# Changes to a minibinder for a Marinomonas siderophore ferric iron reductase

The target was the siderophore ferric iron reductase from Marinomonas.

Target sequence: MERHLSRLFLESKQYLAPLQGVELGAGLEEDPSLLSAACAEPFLANLHFTLQKAHPEAGAPYWRIRSWGLSCWQPIYLALICVYHLKRIPNSLGRLHQTQQQAYVAGYALPDGEWLAGEHEALVQHTAEQLKTLFDALQTAHLNQFGGQQALYQALLADQIMATMVTAAGASASLFDIQNDYQLWARYLDLPTNILNRLKQDTDKVIFTRRTCCLHFRRDDGALCADCPRGHKAKQTKAKQGATCLN

Starting binder sequence: MDYDYDEVFEALRKDIALEFYALYPDELDDMSEEEAEDYLLNSAGEDIERRFDAFAREYVRNYARRQ

Backbone model:
């Protein structure tokens, strides 16, 4: 008999190889080697040090923005898998723990919980409430550790959610469907909707151009992200990309 | 909280300008980092200058709170 949690771990790994999960054991909720809402700052300090060593030329604004994007990509993908594939969400999603692999955040641990199924909008609302608890805690930890601007963290998050929705929808999605999906999530995540005008239909797919810049071009080995606003080059990243936030 | 805004801003001005660019890249598209800093400080219209000043003051406040 397969538990819903075991289904999530299988689905996430099949969707993206780095998105691998294990059950979080009792007593490990505040493990400082993991990134969580309950204990984020030791992890973020180590991630920042690792980013600085790996990309010293890129500067503190880049390390801060990269750390934020790395902190958010797994929760977003897991939320979408729960809502659109599993059609159910654990009440423990906001207690997601994440692992560091060198200068990346990949791999996660999740405690089991009560799984909720229901109507689509109610499911989105419950999932977004879990995500908002997590994102608010991670944003606070970033502000405490690194400073910066709440407005920038929020704008980057909105772009990342939209970009992930476009990637997950693939070739079969219509522009209208993606717009409706984002509006629903943005309502419950308290995110801006002005990025809807960055979606357009091109020939055979939906294209999204971010409203923010991830500063990846600041790395010596960096390239523009696929959806980058800089230089109007949303198409520069080619088909060999698996998940855009892992490169 | 007591800090000298001008001193902190001068120490962080390049970072502040770069993060403002990250938030509003369309306003600064095709500018180098130095061109963007010069534009924001010397040539921007009143609306952009006001937005940058507000951004910078909050940025400095957040930095000073951590020190």
């Amino acid at each position: 008999m397969e538990r819903h949690l075991s289904r999530l771990f299988l689905e996430s790994k099949q969707y993206l190889a780095p998105l691998q999960g294990v059950e979080l054991g009792a007593g490990l909720e505040e493990d400082p080697s993991l990134l969580s809402a309950a204990c984020a700052e030791p992890f973020l300090a180590n991630l920042h040090f690792t980013l600085q060593k790996a990309h010293p030329e890129a500067g503190a604004p880049y390390w801060r923005i990269r750390s934020w994007g790395l902190s958010c990509w797994q929760p977003i993908y897991l939320a979408l898998i729960c809502v659109y594939h599993l059609k159910r969400i654990p009440n423990s999603l906001g207690r997601l723990h994440q692992t560091q692999q060198q200068a990346y955040v990949a791999g996660y641990a999740l405690p089991d919980g009560e799984w909720l199924a229901g109507e689509h909008e109610a499911l989105v609302q419950h999932t977004a409430e879990q995500l908002k608890t997590l994102f608010d805690a991670l944003q606070t930890a970033h502000l405490n550790q690194f400073g910066g601007q709440q407005a920038l963290y929020q704008a980057l998050l909105a772009d990342q959610i939209m970009a992930t929705m476009v990637t997950a929808a693939g070739a079969s999605a219509s522009l209208f469907d993606i717009q409706n999906d984002y509006q629903l999530w943005a309502r419950y995540l308290d995110l801006p909707t002005n990025i809807l005008n960055r979606l357009k239909q091109d020939t055979d797919k939906v294209i999204f151009t971010r409203r923010t810049c991830c500063l990846h071009f600041r790395r010596d080995d960096g390239a523009l992200c696929a959806d980058c606003p800089r230089g109007h080059k949303a198409k520069q990243t080619k088909a060999k990309q698996g998940a855009t936030c892992l490169n | 909280m007591d800090y000298d805004y001008d001193e902190v801003f001068e120490a962080l001005r390049k970072d502040i300008a770069l993060e403002f660019y990250a938030l509003y890249p369309d306003e600064l598209d095709d500018m180098s980092e130095e061109e963007a800093e010069d534009y924001l400080l010397n040539s921007a219209g009143e609306d952009i200058e006001r937005r940058f000043d507000a951004f910078a003051r909050e940025y400095v406040r957040n930095y000073a709170r951590r020190q």

All structures and effects on binding described here came from computational prediction, not from experiment.

## Design 1: Phe18 and Asn21

With phenylalanine in place of Leu18 and asparagine in place of Tyr21, predicted binding was far weaker than for the starting binder, which remained the template. In the binder's first helix, Leu18 had rested against target Pro61, Leu215 and Arg218, while Tyr21 had lain against target Cys213, Leu215 and Phe217 and hydrogen-bonded to Arg230. The variant could not be placed reliably. Crowding at position 18 or loss of the ring at 21 may have been responsible.

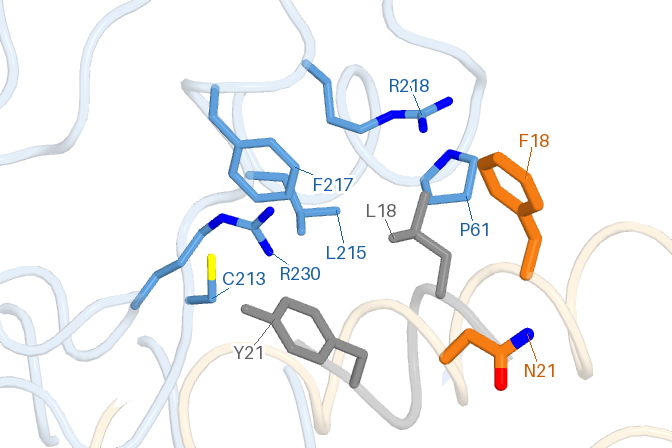
Phe18 and Asn21 overlaid on the template's pose near target Pro61, Leu215, Phe217 and Arg230, with old side chains gray, new ones orange and target residues blue. Only one of the repeated predictions is pictured each time, with dashes for its possible hydrogen bonds; the description keeps to bonds found in a majority of the models.

## Design 2: Pro44 and Leu45

Proline in place of Ala44 and leucine in place of Gly45 left computed binding about level, and the template was retained. Neither loop position touched the target consistently, before or after. Gains and losses elsewhere may have balanced: binder Pro25 and Leu28 reached target Arg230, for example, while binder Glu33 lost its salt bridge to target Arg218.

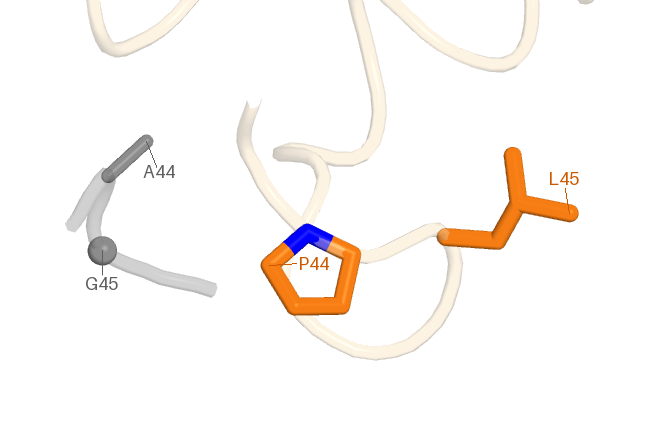
Pro44 and Leu45, with the old binder overlaid on the new pose and no target residue close enough to draw.

## Design 3: Leu21 and Pro22

Leucine in place of Tyr21 and proline in place of Ala22 made the modelled interaction much weaker, and both were discarded. No dependable binding mode emerged. Binder Ala22 had nestled against target Leu152 and Leu215, its backbone hydrogen-bonded to that of Cys213. Proline may have distorted this end of the helix, and leucine could not reproduce the tyrosine's hydrogen bond to target Arg230.

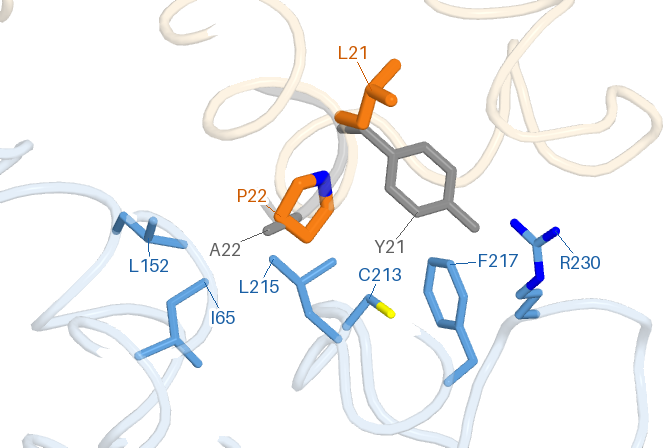
Leu21 and Pro22 overlaid on the template's pose, with target Leu152, Cys213, Leu215 and Arg230.

## Design 4: Leu11 and Ser54

The design with leucine in place of Ala11 and serine in place of Ala54 scored above the template and replaced it. These positions, in the first and third helices, had no stable target contact in either form, so the contacts did not explain the gain.

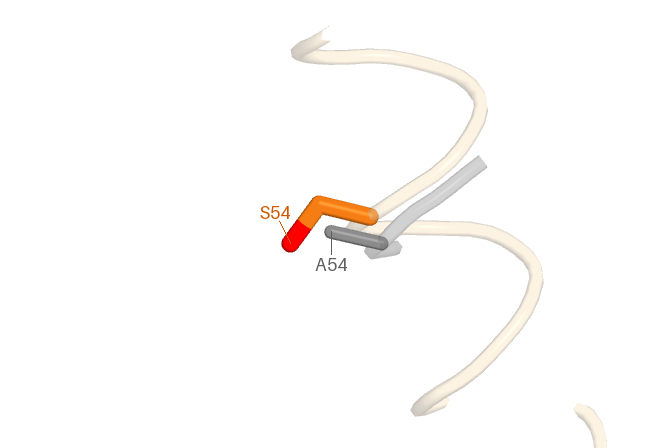
Serine in place of Ala54, with no target residue close enough to draw.

## Design 5: Gln58 and Glu66

With glutamine in place of Glu58 and glutamate in place of Arg66, computed binding went down, and the template stood. Both lay in the third helix, where position 58 kept its contact with target Gln149. Binder Arg66 had leaned on target Phe146 and Gly147, whereas glutamate only grazed Leu143, Asn144 and Gln145. Binder Ala22 also lost contact with target Leu152. The shorter, acidic residue at 66 was a plausible cause, though it was not tested alone.

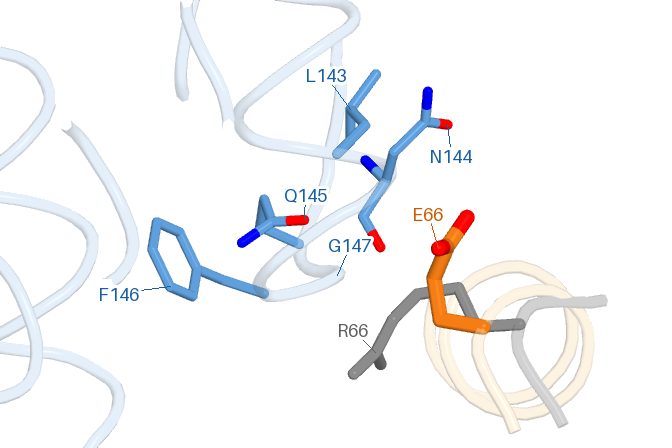
Glutamate in place of Arg66, beside target residues Leu143 through Gly147.

## Design 6: His22 and Ile23

Histidine in place of Ala22 and isoleucine in place of Leu23 gave far weaker predicted binding and were not kept. The binder's placement became uncertain. Histidine was probably too large for the space beside target Leu152 and Leu215, and the β-branched isoleucine may have fitted less well where leucine had met target Ala151 and Leu152.

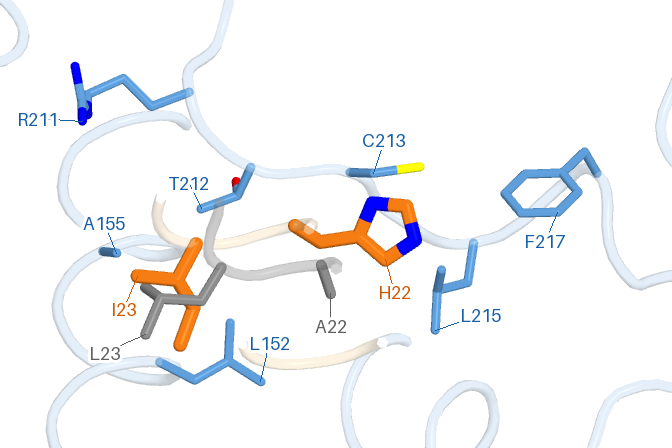
His22 and Ile23, with target Leu152, Ala155, Cys213 and Leu215.

## Design 7: Trp29 and Tyr66

Carrying tryptophan in place of Asp29 and tyrosine in place of Arg66, this design scored far below the template and was dropped. In the loop after the first helix, Asp29 had only brushed target Arg230, while tryptophan lay against target Lys233. Tyrosine exchanged the arginine's contacts with target Phe146 and Gly147 for packing and a hydrogen bond with Asn144. Binder Tyr21 also parted from target Leu215. The new contacts apparently did not compensate for those lost.

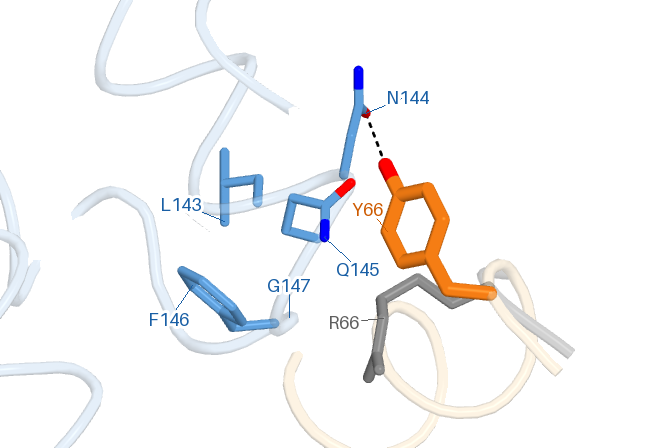
Tyrosine in place of Arg66, with target Asn144, Phe146 and Gly147.

## Design 8: Leu22 and Tyr55

With leucine in place of Ala22 and tyrosine in place of Phe55, the modelled interaction got much weaker, leaving the template unchanged. Leucine touched target Cys213 and Leu215 but lacked the backbone hydrogen bond. Binder Leu18 separated from target Arg218, and binder Tyr21 from target Cys213 and Leu215, suggesting that added bulk had pushed the helix away. In the third helix, Tyr55 met target Gln149 and Ala151 but lost the backbone hydrogen bond to Gln149.

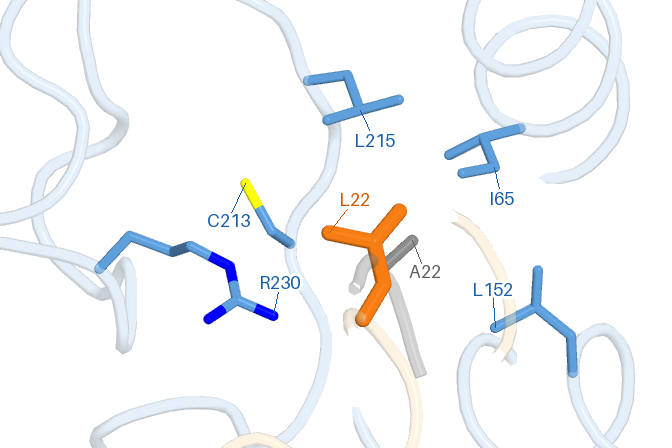
Leucine in place of Ala22, with target Ile65, Leu152, Cys213 and Leu215.

## Design 9: Ile19 and Phe31

Isoleucine in place of Glu19 and phenylalanine in place of Met31 sent computed binding sharply down, and neither was retained. From the first helix, Glu19 had formed a salt bridge with target Arg64 and touched Pro61 and Leu152. The binder now sat differently, with isoleucine making no lasting contact. Its loop residue 31, formerly just within reach of target Arg230, lay against Ala151 and Ala155. Losing the charge pair may have freed the binder to reorient.

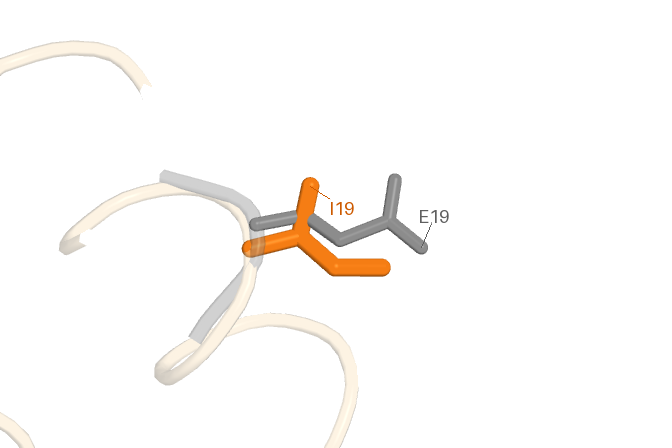
Isoleucine in place of Glu19, with the old binder overlaid on the new pose and no target residue close enough to draw.

## Design 10: Asp27 and Phe28

With aspartate in place of Glu27 and phenylalanine in place of Leu28, predicted binding was stronger, and this design became the template. Neither loop position had engaged the target steadily, and afterwards only phenylalanine skimmed target Arg230. So marginal a contact hardly explained the improvement.

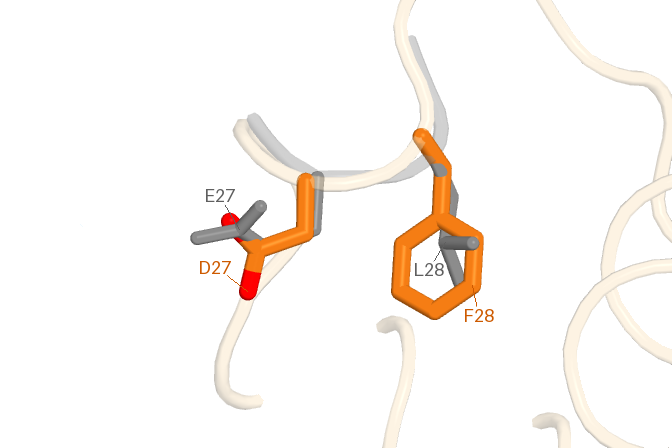
Asp27 and Phe28, with no target residue close enough to draw.

## Design 11: Met18 and Tyr22

Methionine in place of Leu18 and tyrosine in place of Ala22 scored far below the template and were set aside. No reliable arrangement of the complex was found. Tyrosine probably could not fit where alanine had approached target Cys213, although flexible methionine may also have loosened the packing against target Pro61, Leu215 and Arg218.

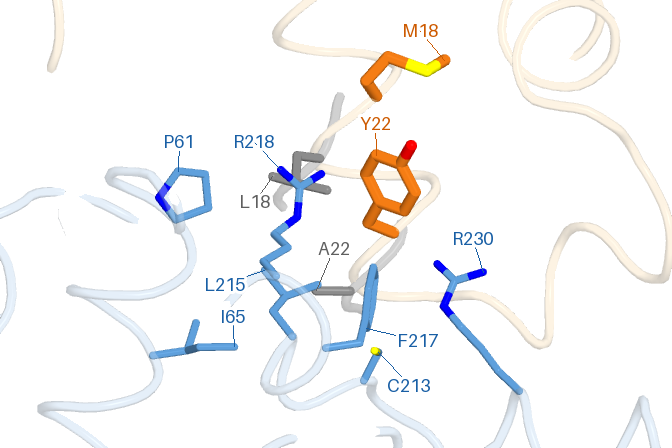
Met18 and Tyr22, with target Pro61, Cys213, Leu215 and Arg218.

## Design 12: Met33 and Phe62

Methionine in place of Glu33 and phenylalanine in place of Asn62 made the modelled interaction far weaker, so the template stayed. Glu33, in the binder's second helix, had formed a salt bridge with target Arg218, and Asn62, in its third, had hydrogen-bonded to the backbone of target Gly148. The nonpolar replacements scarcely reached those partners, and binder Ala22 lost contact with target Leu152. Removing both polar links was the likely cost.

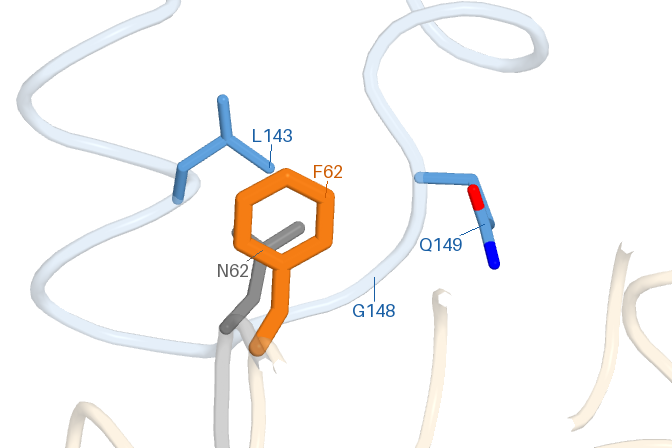
Phenylalanine in place of Asn62, with target Leu143, Gly148 and Gln149.

## Design 13: Pro44 and Lys49

With proline in place of Ala44 and lysine in place of Glu49, computed binding went up, and both entered the template. Neither the loop position nor the third-helix position contacted the target steadily, before or after, leaving the gain unexplained. Proline might have stiffened the loop, but it had brought no benefit alongside Leu45 in design 2. Binder Ala22 again lost contact with target Leu152, suggesting that this contact was dispensable.

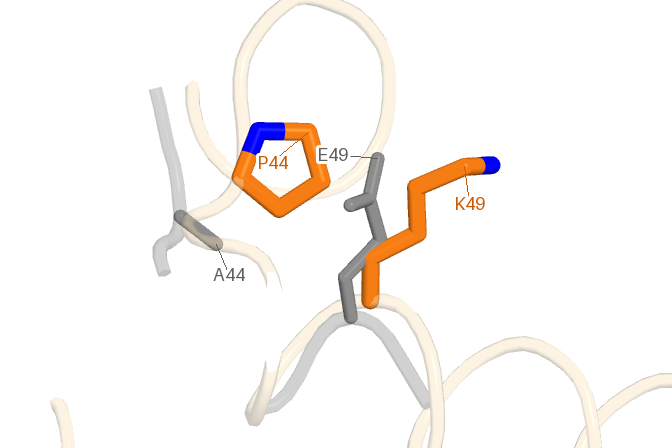
Pro44 and Lys49, with no target residue close enough to draw.

## Design 14: Phe29 and Lys59

Phenylalanine in place of Asp29 and lysine in place of Tyr59 yielded much weaker predicted binding and were not adopted. From the third helix, Tyr59 had hydrogen-bonded to target Arg64 and rested on Gly148 and Gln149. Lysine instead put a positive charge near that arginine, probably repelling it. Binder position 29, previously without a steady partner, now touched target His232.

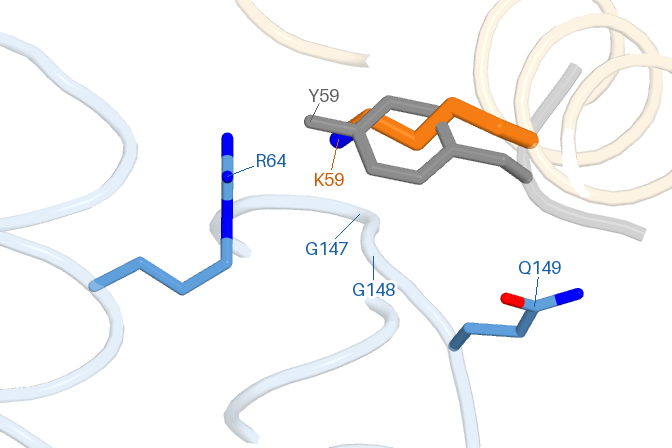
Lysine in place of Tyr59, with target Arg64, Gly148 and Gln149.

## Design 15: Ile23 and Phe25

With isoleucine in place of Leu23 and phenylalanine in place of Pro25, the design scored far below the template, which was kept. Isoleucine held on to target Leu152 but lost Ala151. The loop proline had fitted against target Arg211, Thr212, Cys213 and Pro229, and phenylalanine traded the first two for Arg230 and Lys233. Binder Asp26 gained a salt bridge to target Arg211, but binder Glu19 and Tyr59 lost contact with target Pro61 and Gln149, respectively. Replacing the compact, rigid proline may have shifted the wider interface.

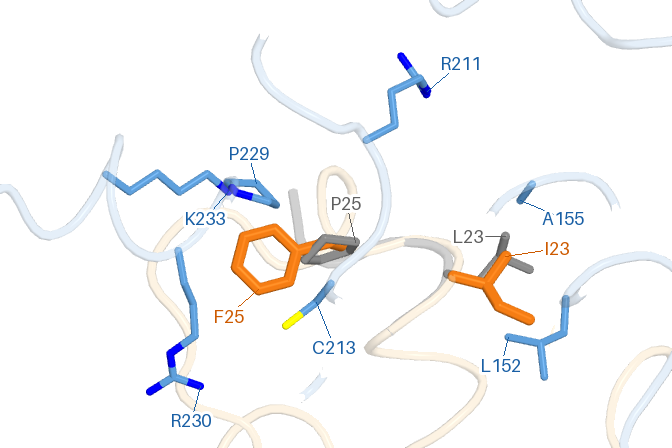
Ile23 and Phe25, with target Leu152, Cys213, Pro229, Arg230 and Lys233.

## The final template and the target's preferences

Design 13 was the best overall, with far stronger predicted binding than the starting binder and a confidently modelled interface. It carried Leu11, Asp27, Phe28, Pro44, Lys49 and Ser54.

Final sequence: MDYDYDEVFELLRKDIALEFYALYPDDFDDMSEEEAEDYLLNSPGEDIKRRFDSFAREYVRNYARRQ

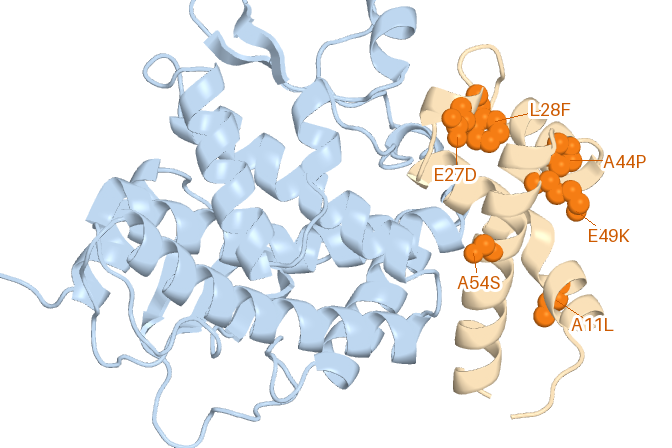
The final complex, with the target pale blue, the binder pale orange and side chains that differ from the start as orange spheres.

The predictions favored preserving the contact residues and varying positions outside them. Because changes came in pairs, the role of each residue remained an inference.

In the binder's first helix, the favored pattern was leucine at 18 and 23 for nonpolar packing, acidic residues at 15 and 19 facing target Arg64, and tyrosine at 21 bonded to target Arg230. A small alanine at 22 let the backbone reach target Cys213. The next loop supplied a compact Pro25, along with Asp26 for a salt bridge to target Arg198. Binder Glu33 was also retained, though it finally lay against target Phe217 rather than pairing with Arg218. In the third helix, Phe55 and Glu58 met target Gln149, Tyr59 hydrogen-bonded to target Arg64, and Asn62 and Arg66 offered hydrogen bonds to the target backbone.

The predictions disfavored designs with bulk or proline at binder position 22, aromatic rings at 25 or 29, a positive charge beside target Arg64, or nonpolar replacements for the polar side chains at 19, 33 and 62.